Q: The target is a DNA repair protein MmcB-related protein from Alphaproteobacteria: MTTEGGAAGVNRLEGIARDQAARVLARGLTRHLYQLGMTAIPEVVLPNGRRADLAALGRTGEIWIIEIKSSVEDFRTDTKWRDYRAYCDRFFFASHIDVPQDIFPEDAGFILCDGFGAGIIRHIDRQPVPAPTRKALTIELARLASLRLMTLTDPDARFHDGF

The starting design is an 81-residue minibinder: GTEEKRKEFTEYLNDAYMYYVALLKKNADLPKAEKEKIVRNGLKSAYTGVAQPLEVHNMPEDLKLFEELFKDVKKRLEAEV

Here is the predicted structure of the unmutated complex.
Amino acid sequence: MTTEGGAAGVNRLEGIARDQAARVLARGLTRHLYQLGMTAIPEVVLPNGRRADLAALGRTGEIWIIEIKSSVEDFRTDTKWRDYRAYCDRFFFASHIDVPQDIFPEDAGFILCDGFGAGIIRHIDRQPVPAPTRKALTIELARLASLRLMTLTDPDARFHDGF
Amino acid sequence: GTEEKRKEFTEYLNDAYMYYVALLKKNADLPKAEKEKIVRNGLKSAYTGVAQPLEVHNMPEDLKLFEELFKDVKKRLEAEV
């Protein structure tokens, strides 16, 4: 599919559904997070009701939230992204090279990614979540990951994904 | 050791090469300049995917080895366009 804006042939993600585009970028992103010592869980509903594209958990309990933006419009429609910062030690936007990096706020981290790999372009200082929040989120992430593993192992049981 | 790291980097770089060659084939009808952009972007992504963790973990000897191996893959992939 060709698009009318920008470098249409180079922007492989233009013209596909936002959730499908996010899955392509997440593949490279999660491979990179693994190399950094993190594990990642997609599509996490947070206590404020927002759904994070990716939550990553470090060996010492550090929590990152990463929002994948596949286009300028995808970014511009998210006017409440700062709400994620209550639930993570570091917040990142992740996008591909055909989205101009300068639209992303400097008070967020930035990760460049594609379907194969990724790299942190702008790192940010840790803003630690309070200990009770960290405990609750860690438990919820573990329960969510366990439920998804149970579902993959026994799809006939039709376990409900409620976290 | 060093030989284990060389094998690991070589396998990673071969995987990257195969991924981006397949991507170029899927986009074979694009103008040459657009294919060059695919290669440039892919090389950046493949490089940072290993170099950044090595920098974070303060492994400069491994980084030097990776960069040595990366040069070959860079030339090979650029030659596909």

How does it sit on the target?

A: Every structure and binding outcome here is computed, not measured. On the binder's first helix, Tyr12, Asp15, Ala16, Tyr19 and Tyr20 gather around target Phe116. The second helix lies along the target's strands from Leu112 to Ile120, and binder Gln52 and Pro53 reach the target helix bearing His32.

Q: Does the binder bind the target better with T48A?

A: Yes, it is predicted to bind far better, and this candidate becomes the incumbent. In the second helix, Thr48 hydrogen-bonds to the backbone of target Ala118, whereas alanine rests against Gly119. The binder shifts, and its Asn41 gains a hydrogen bond to target Gln101. A smaller side chain may let the helix settle more comfortably against the strand.

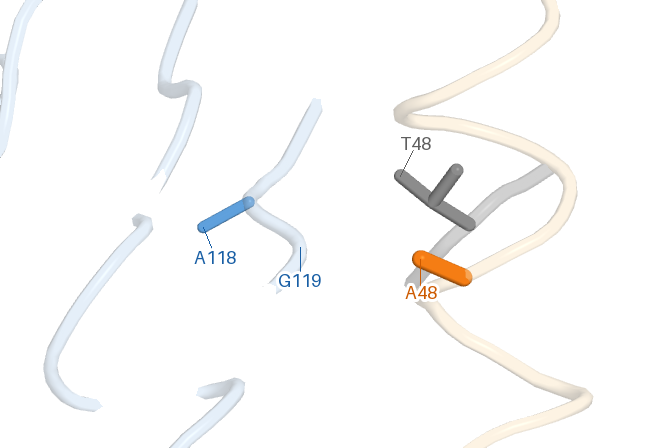
T48A beside target Ala118 and Gly119, with the old side chain gray, the new one orange and target residues blue. In every panel, a dashed line is a polar contact in that particular model; the discussion ignores those that don't recur across predictions.

Q: Would dropping Y20L mean missing a better binder?

A: No, predicted binding declines sharply. Tyr20, in the first helix, hydrogen-bonds to target Asp114 and lies against Phe116. The leucine candidate has no reliable placement, plausibly because it lacks both the hydroxyl and the aromatic ring.

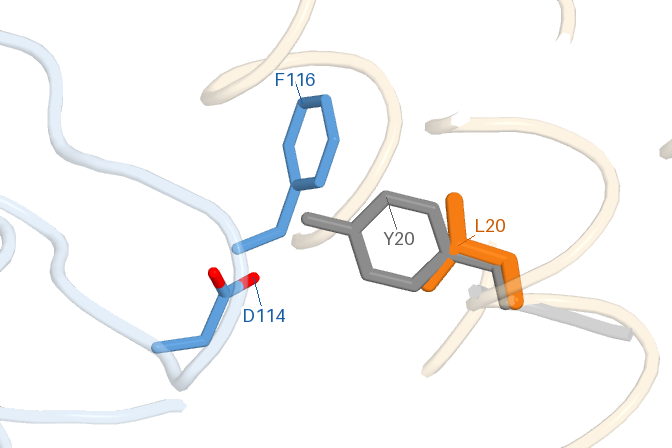
Y20L laid onto the earlier pose, with target Asp114 and Phe116.

Q: Would you expect Q52N to help the binder engage the target?

A: Yes, it should help greatly, and it joins T48A in the incumbent. Both amides hydrogen-bond from the second helix to target His32 and the Ile120 backbone, but asparagine also nestles against His32. Binder Ser45 gains a bond to the backbone of target Leu112. The shorter side chain probably makes the same polar links with a snugger fit.

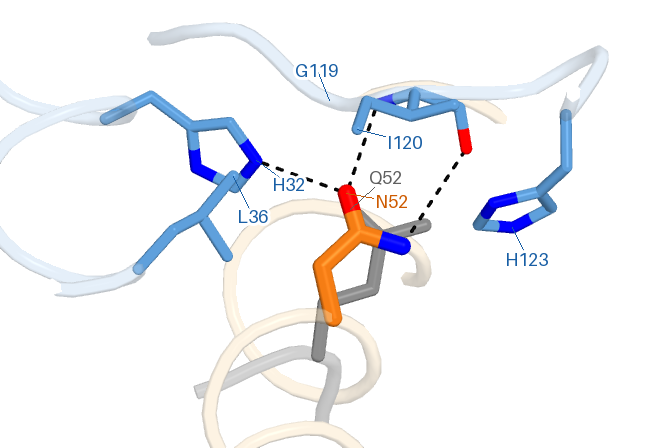
Q52N among target His32, Leu36, Gly119, Ile120 and His123.

Q: After A16I, does binding go down?

A: Yes, predicted binding falls steeply. Binder Ala16 sits against target Phe116, and with isoleucine no dependable pose emerges. The branched side chain likely takes up room the target's ring needs.

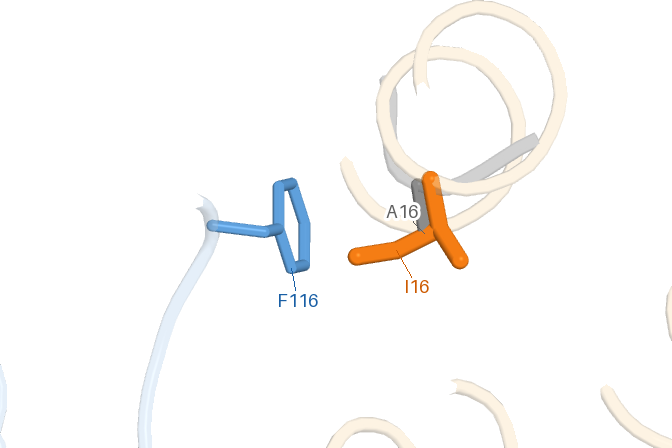
A16I laid onto the earlier pose, with target Phe116.

Q: What is your verdict on L23F: a help, a hindrance or neither?

A: A large hindrance, as modelled. In the first helix, Leu23 touches target Glu14, while phenylalanine meets Arg12 instead. Binder Tyr19 loses its hydrogen bond to Glu14, and binder Asn27 loses its hold on target Leu13. The bulkier ring may displace this stretch of the target.

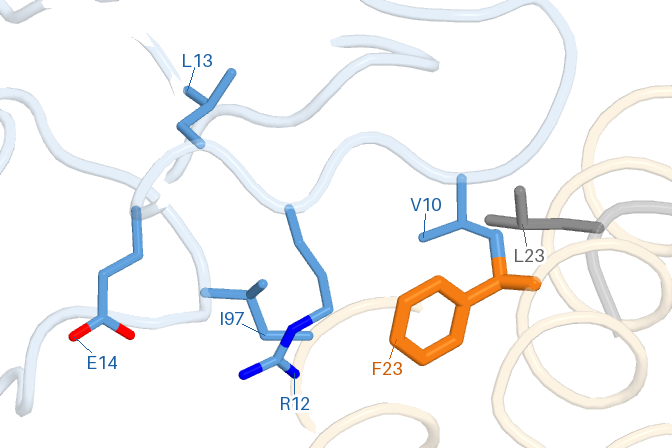
L23F with target Val10, Arg12, Leu13 and Glu14.

Q: Is binding better with P53Q?

A: No, it is predicted to be far worse. Binder Pro53 fits against His32, Gln35 and Leu36 on the target helix. Glutamine only grazes His32 and Leu36, and the binder moves. A compact nonpolar ring seems to suit this patch better than a flexible polar chain.

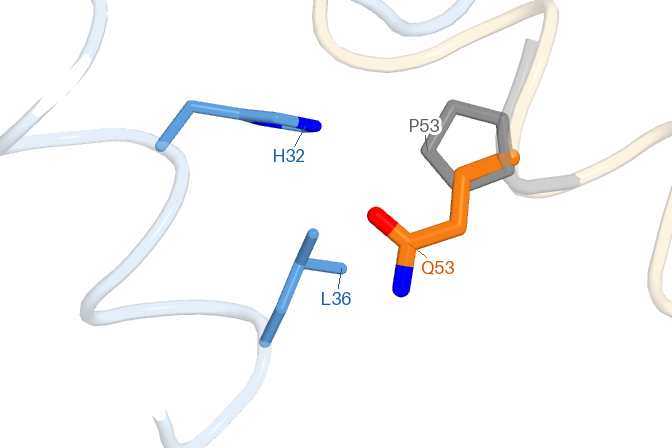
P53Q with target His32 and Leu36, the old binder laid onto the new pose.

Q: If I leave out N52L, do I miss a better binder?

A: No, computed binding is far weaker, with no trustworthy pose. Leucine is close to binder Asn52 in size but cannot hydrogen-bond to target His32 or the Ile120 backbone, which suggests that the amide matters.

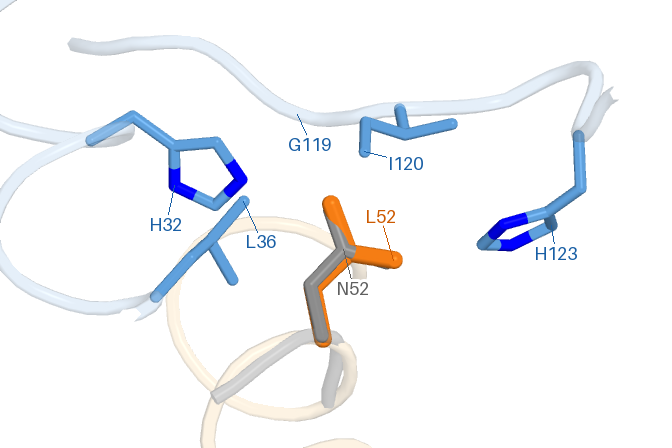
N52L laid onto the earlier pose, with target His32, Ile120 and nearby residues.

Q: Should P53A help engagement?

A: No, it should hinder it badly. Alanine keeps binder Pro53's contact with target Gln35 but loses His32 and Leu36. Since glutamine also fares poorly, proline's particular shape probably counts.

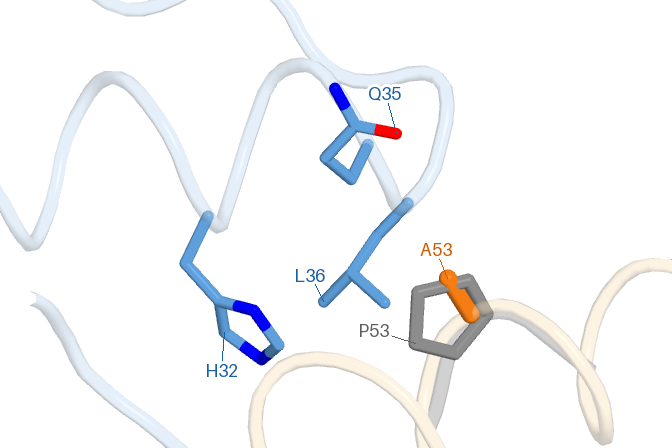
P53A with target His32, Gln35 and Leu36.

Q: Does binding drop with V56F?

A: Yes, a large drop is predicted. Val56, in the second helix, touches target Leu36, and the phenylalanine candidate cannot be placed with confidence. Both side chains are hydrophobic, so excess bulk is the likely problem.

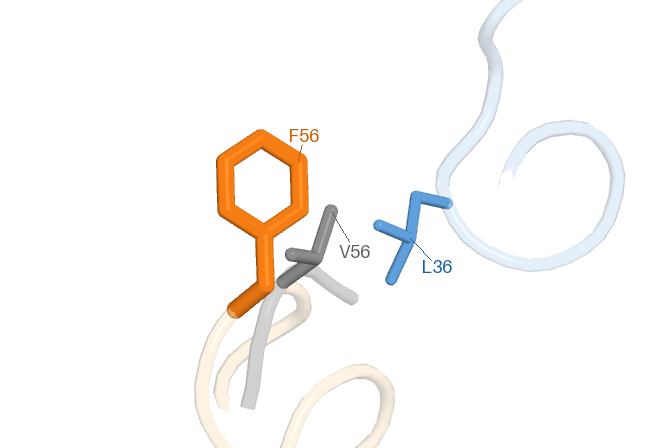
V56F laid onto the earlier pose, with target Leu36.

Q: Is Y19F a help, a hindrance or neither?

A: A major hindrance in the predictions. The binder's ring still lies on target Gly115 and Phe116 and now touches Arg12, but the hydrogen bonds to Glu14 and the Gly115 backbone vanish. Binder Leu23 and Asn27 lose contacts too, so the hydroxyl may help organize this edge of the interface.

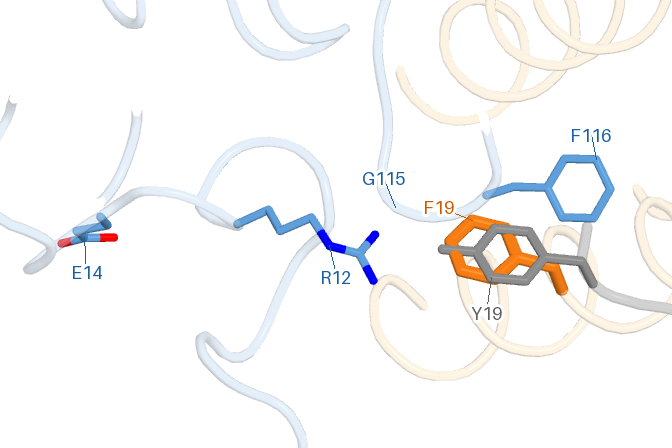
Y19F with target Arg12, Glu14, Gly115 and Phe116.

Q: Does S45I make it bind better?

A: Yes, predicted binding improves, and the incumbent takes on this change. In the second helix, Ser45 touches target Leu112 and hydrogen-bonds to its backbone. Isoleucine gives up that bond but spreads across Leu112, Cys113, Asp114, Gly117 and Ala118. Broader packing on the strands apparently outweighs the loss.

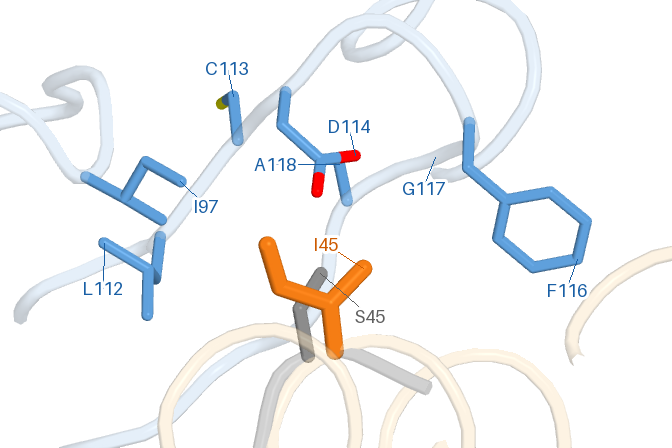
S45I with target Leu112, Cys113, Asp114, Gly117 and Ala118.

Q: Would skipping A48S cost me a better binder?

A: No, it is predicted to bind about the same, so alanine stays. Binder Ser48 keeps the contact with target Gly119 and adds a hydrogen bond to the Ile120 backbone, without evident benefit. With serine tolerated, threonine's drawback may be its branching rather than its polarity.

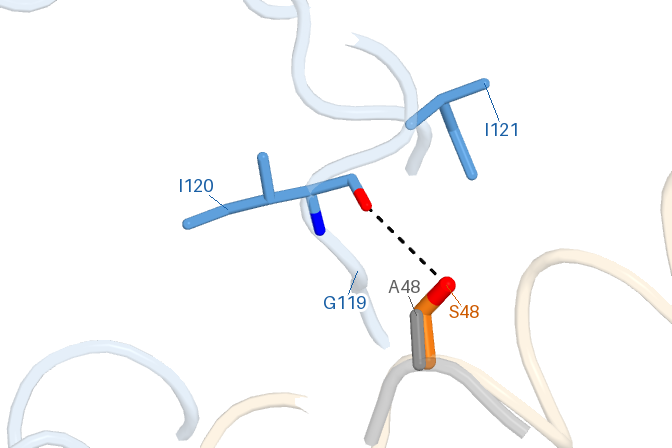
A48S with target Gly119, Ile120 and Ile121.

Q: Do you expect K44F to aid engagement?

A: No, it should hinder it. Lys44, in the second helix, only brushes target Gln101, Leu112 and Ile121. Phenylalanine presses against Leu112 and Gly119 through Ile121, but binder Asn41 loses its bond to target Gln101, and binder Asn52 its packing on Ile120. The new contacts may cost more useful ones.

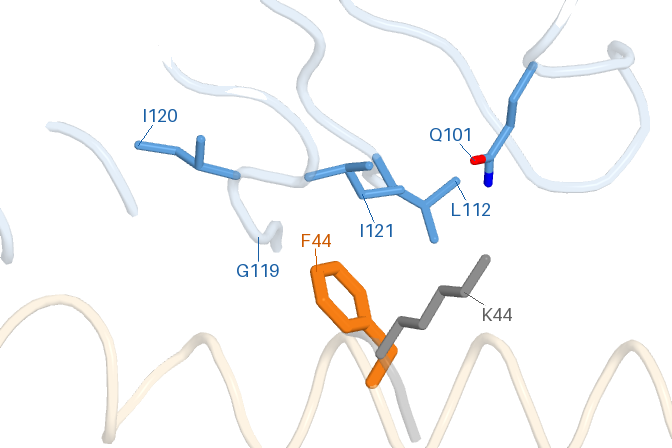
K44F with target Gln101, Leu112 and Gly119 through Ile121.

Q: With Ile45 now in the binder, does N52L lower binding?

A: Yes, predicted binding again falls sharply. Binder Asn52's bonds to target His32 and Ile120 disappear, and leucine merely skims Ile120 and Ile121. The pose moves, and binder Asn41 and Ala48 lose contacts, suggesting that the amide anchors the second helix.

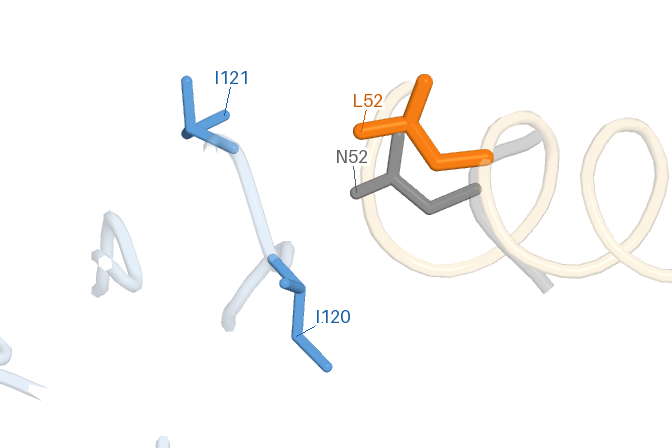
N52L with target Ile120 and Ile121, the old binder laid onto the new pose.

Q: How do you judge Y19S: help, hindrance or neither?

A: A hindrance to modelled binding. Binder Tyr19 covers target Gly115 and Phe116, while serine scarcely reaches Phe116. This incumbent shows no bond from Tyr19 to target Glu14, so lost ring packing is the likelier cause here.

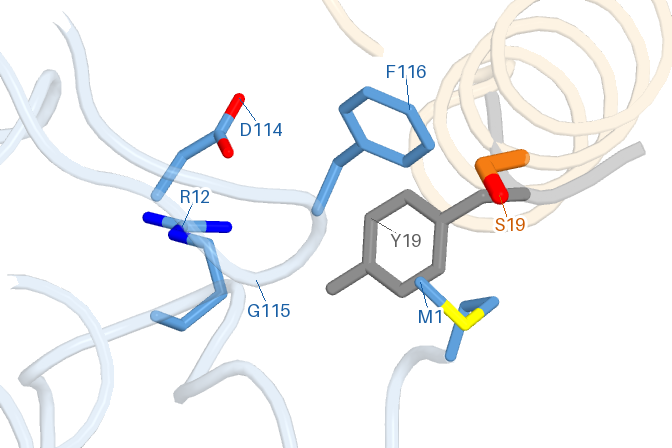
Y19S with target Arg12, Asp114, Gly115 and Phe116.

Q: Does the binder do better with N52F?

A: No, it is expected to bind far worse. The ring contacts target Leu36, Ile120 and His123 but forfeits asparagine's hydrogen bonds. As with leucine, a hydrophobic side chain seems a poor substitute for the amide.

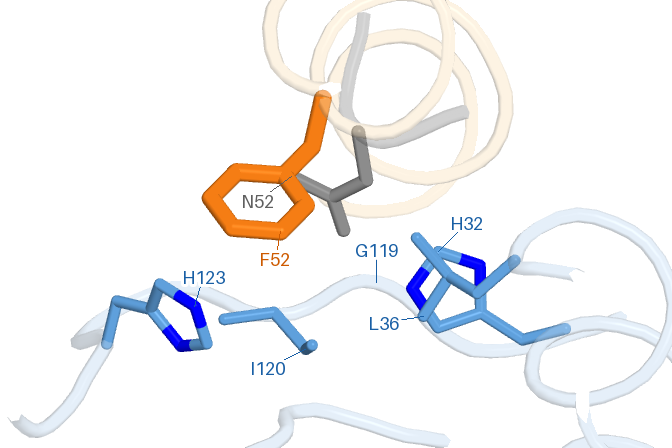
N52F among target His32, Leu36, Gly119, Ile120 and His123.

Q: Would I miss a better binder by setting L30P aside?

A: No, predicted binding declines greatly, and no reliable pose emerges. Leu30, in the loop between the binder's first and second helices, has no consistent target contact, so contacts do not explain this. Proline might distort the loop.

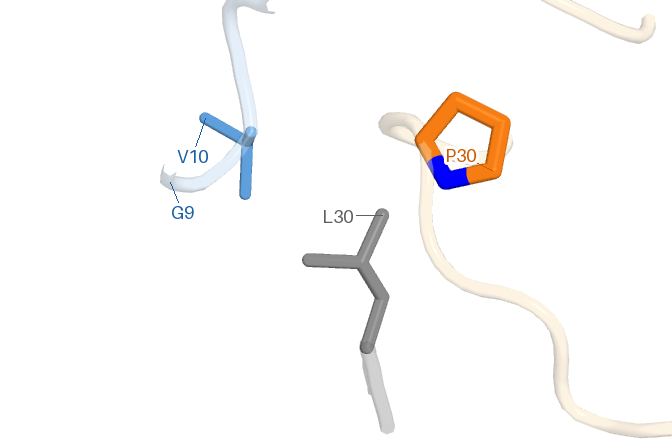
L30P laid onto the earlier pose, with target Gly9 and Val10.

Q: Which candidate is best overall?

A: The one carrying T48A, Q52N and S45I, which has a confidently modelled interface and is predicted to bind far better than the start: GTEEKRKEFTEYLNDAYMYYVALLKKNADLPKAEKEKIVRNGLKIAYAGVANPLEVHNMPEDLKLFEELFKDVKKRLEAEV

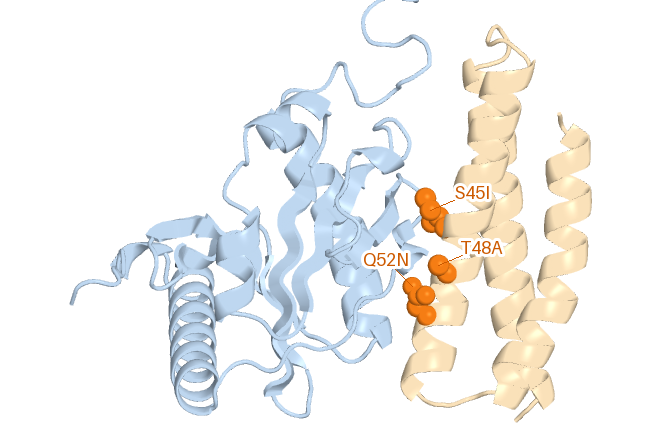
The final complex, with the target pale blue, the binder pale orange and the side chains changed by S45I, T48A and Q52N as orange spheres.

Q: What does this target want from a binder?

A: The predictions favor surrounding target Phe116 with binder Tyr12, Tyr19, Tyr20 and a small Ala16, with Tyr20 hydrogen-bonding to target Asp114. Along the target's strands, they favor a hydrophobic isoleucine at binder position 45 and a small alanine or serine at 48, with Asn41 reaching target Gln101. Binder position 52 does best with a short amide bridging target His32 and the Ile120 backbone, while compact Pro53 and Val56 fit the target helix.

They disfavor extra bulk at binder positions 16, 23, 44 and 56, hydrophobic replacements for Asn52, replacing Pro53, trimming Tyr19 or Tyr20, and proline at loop position 30.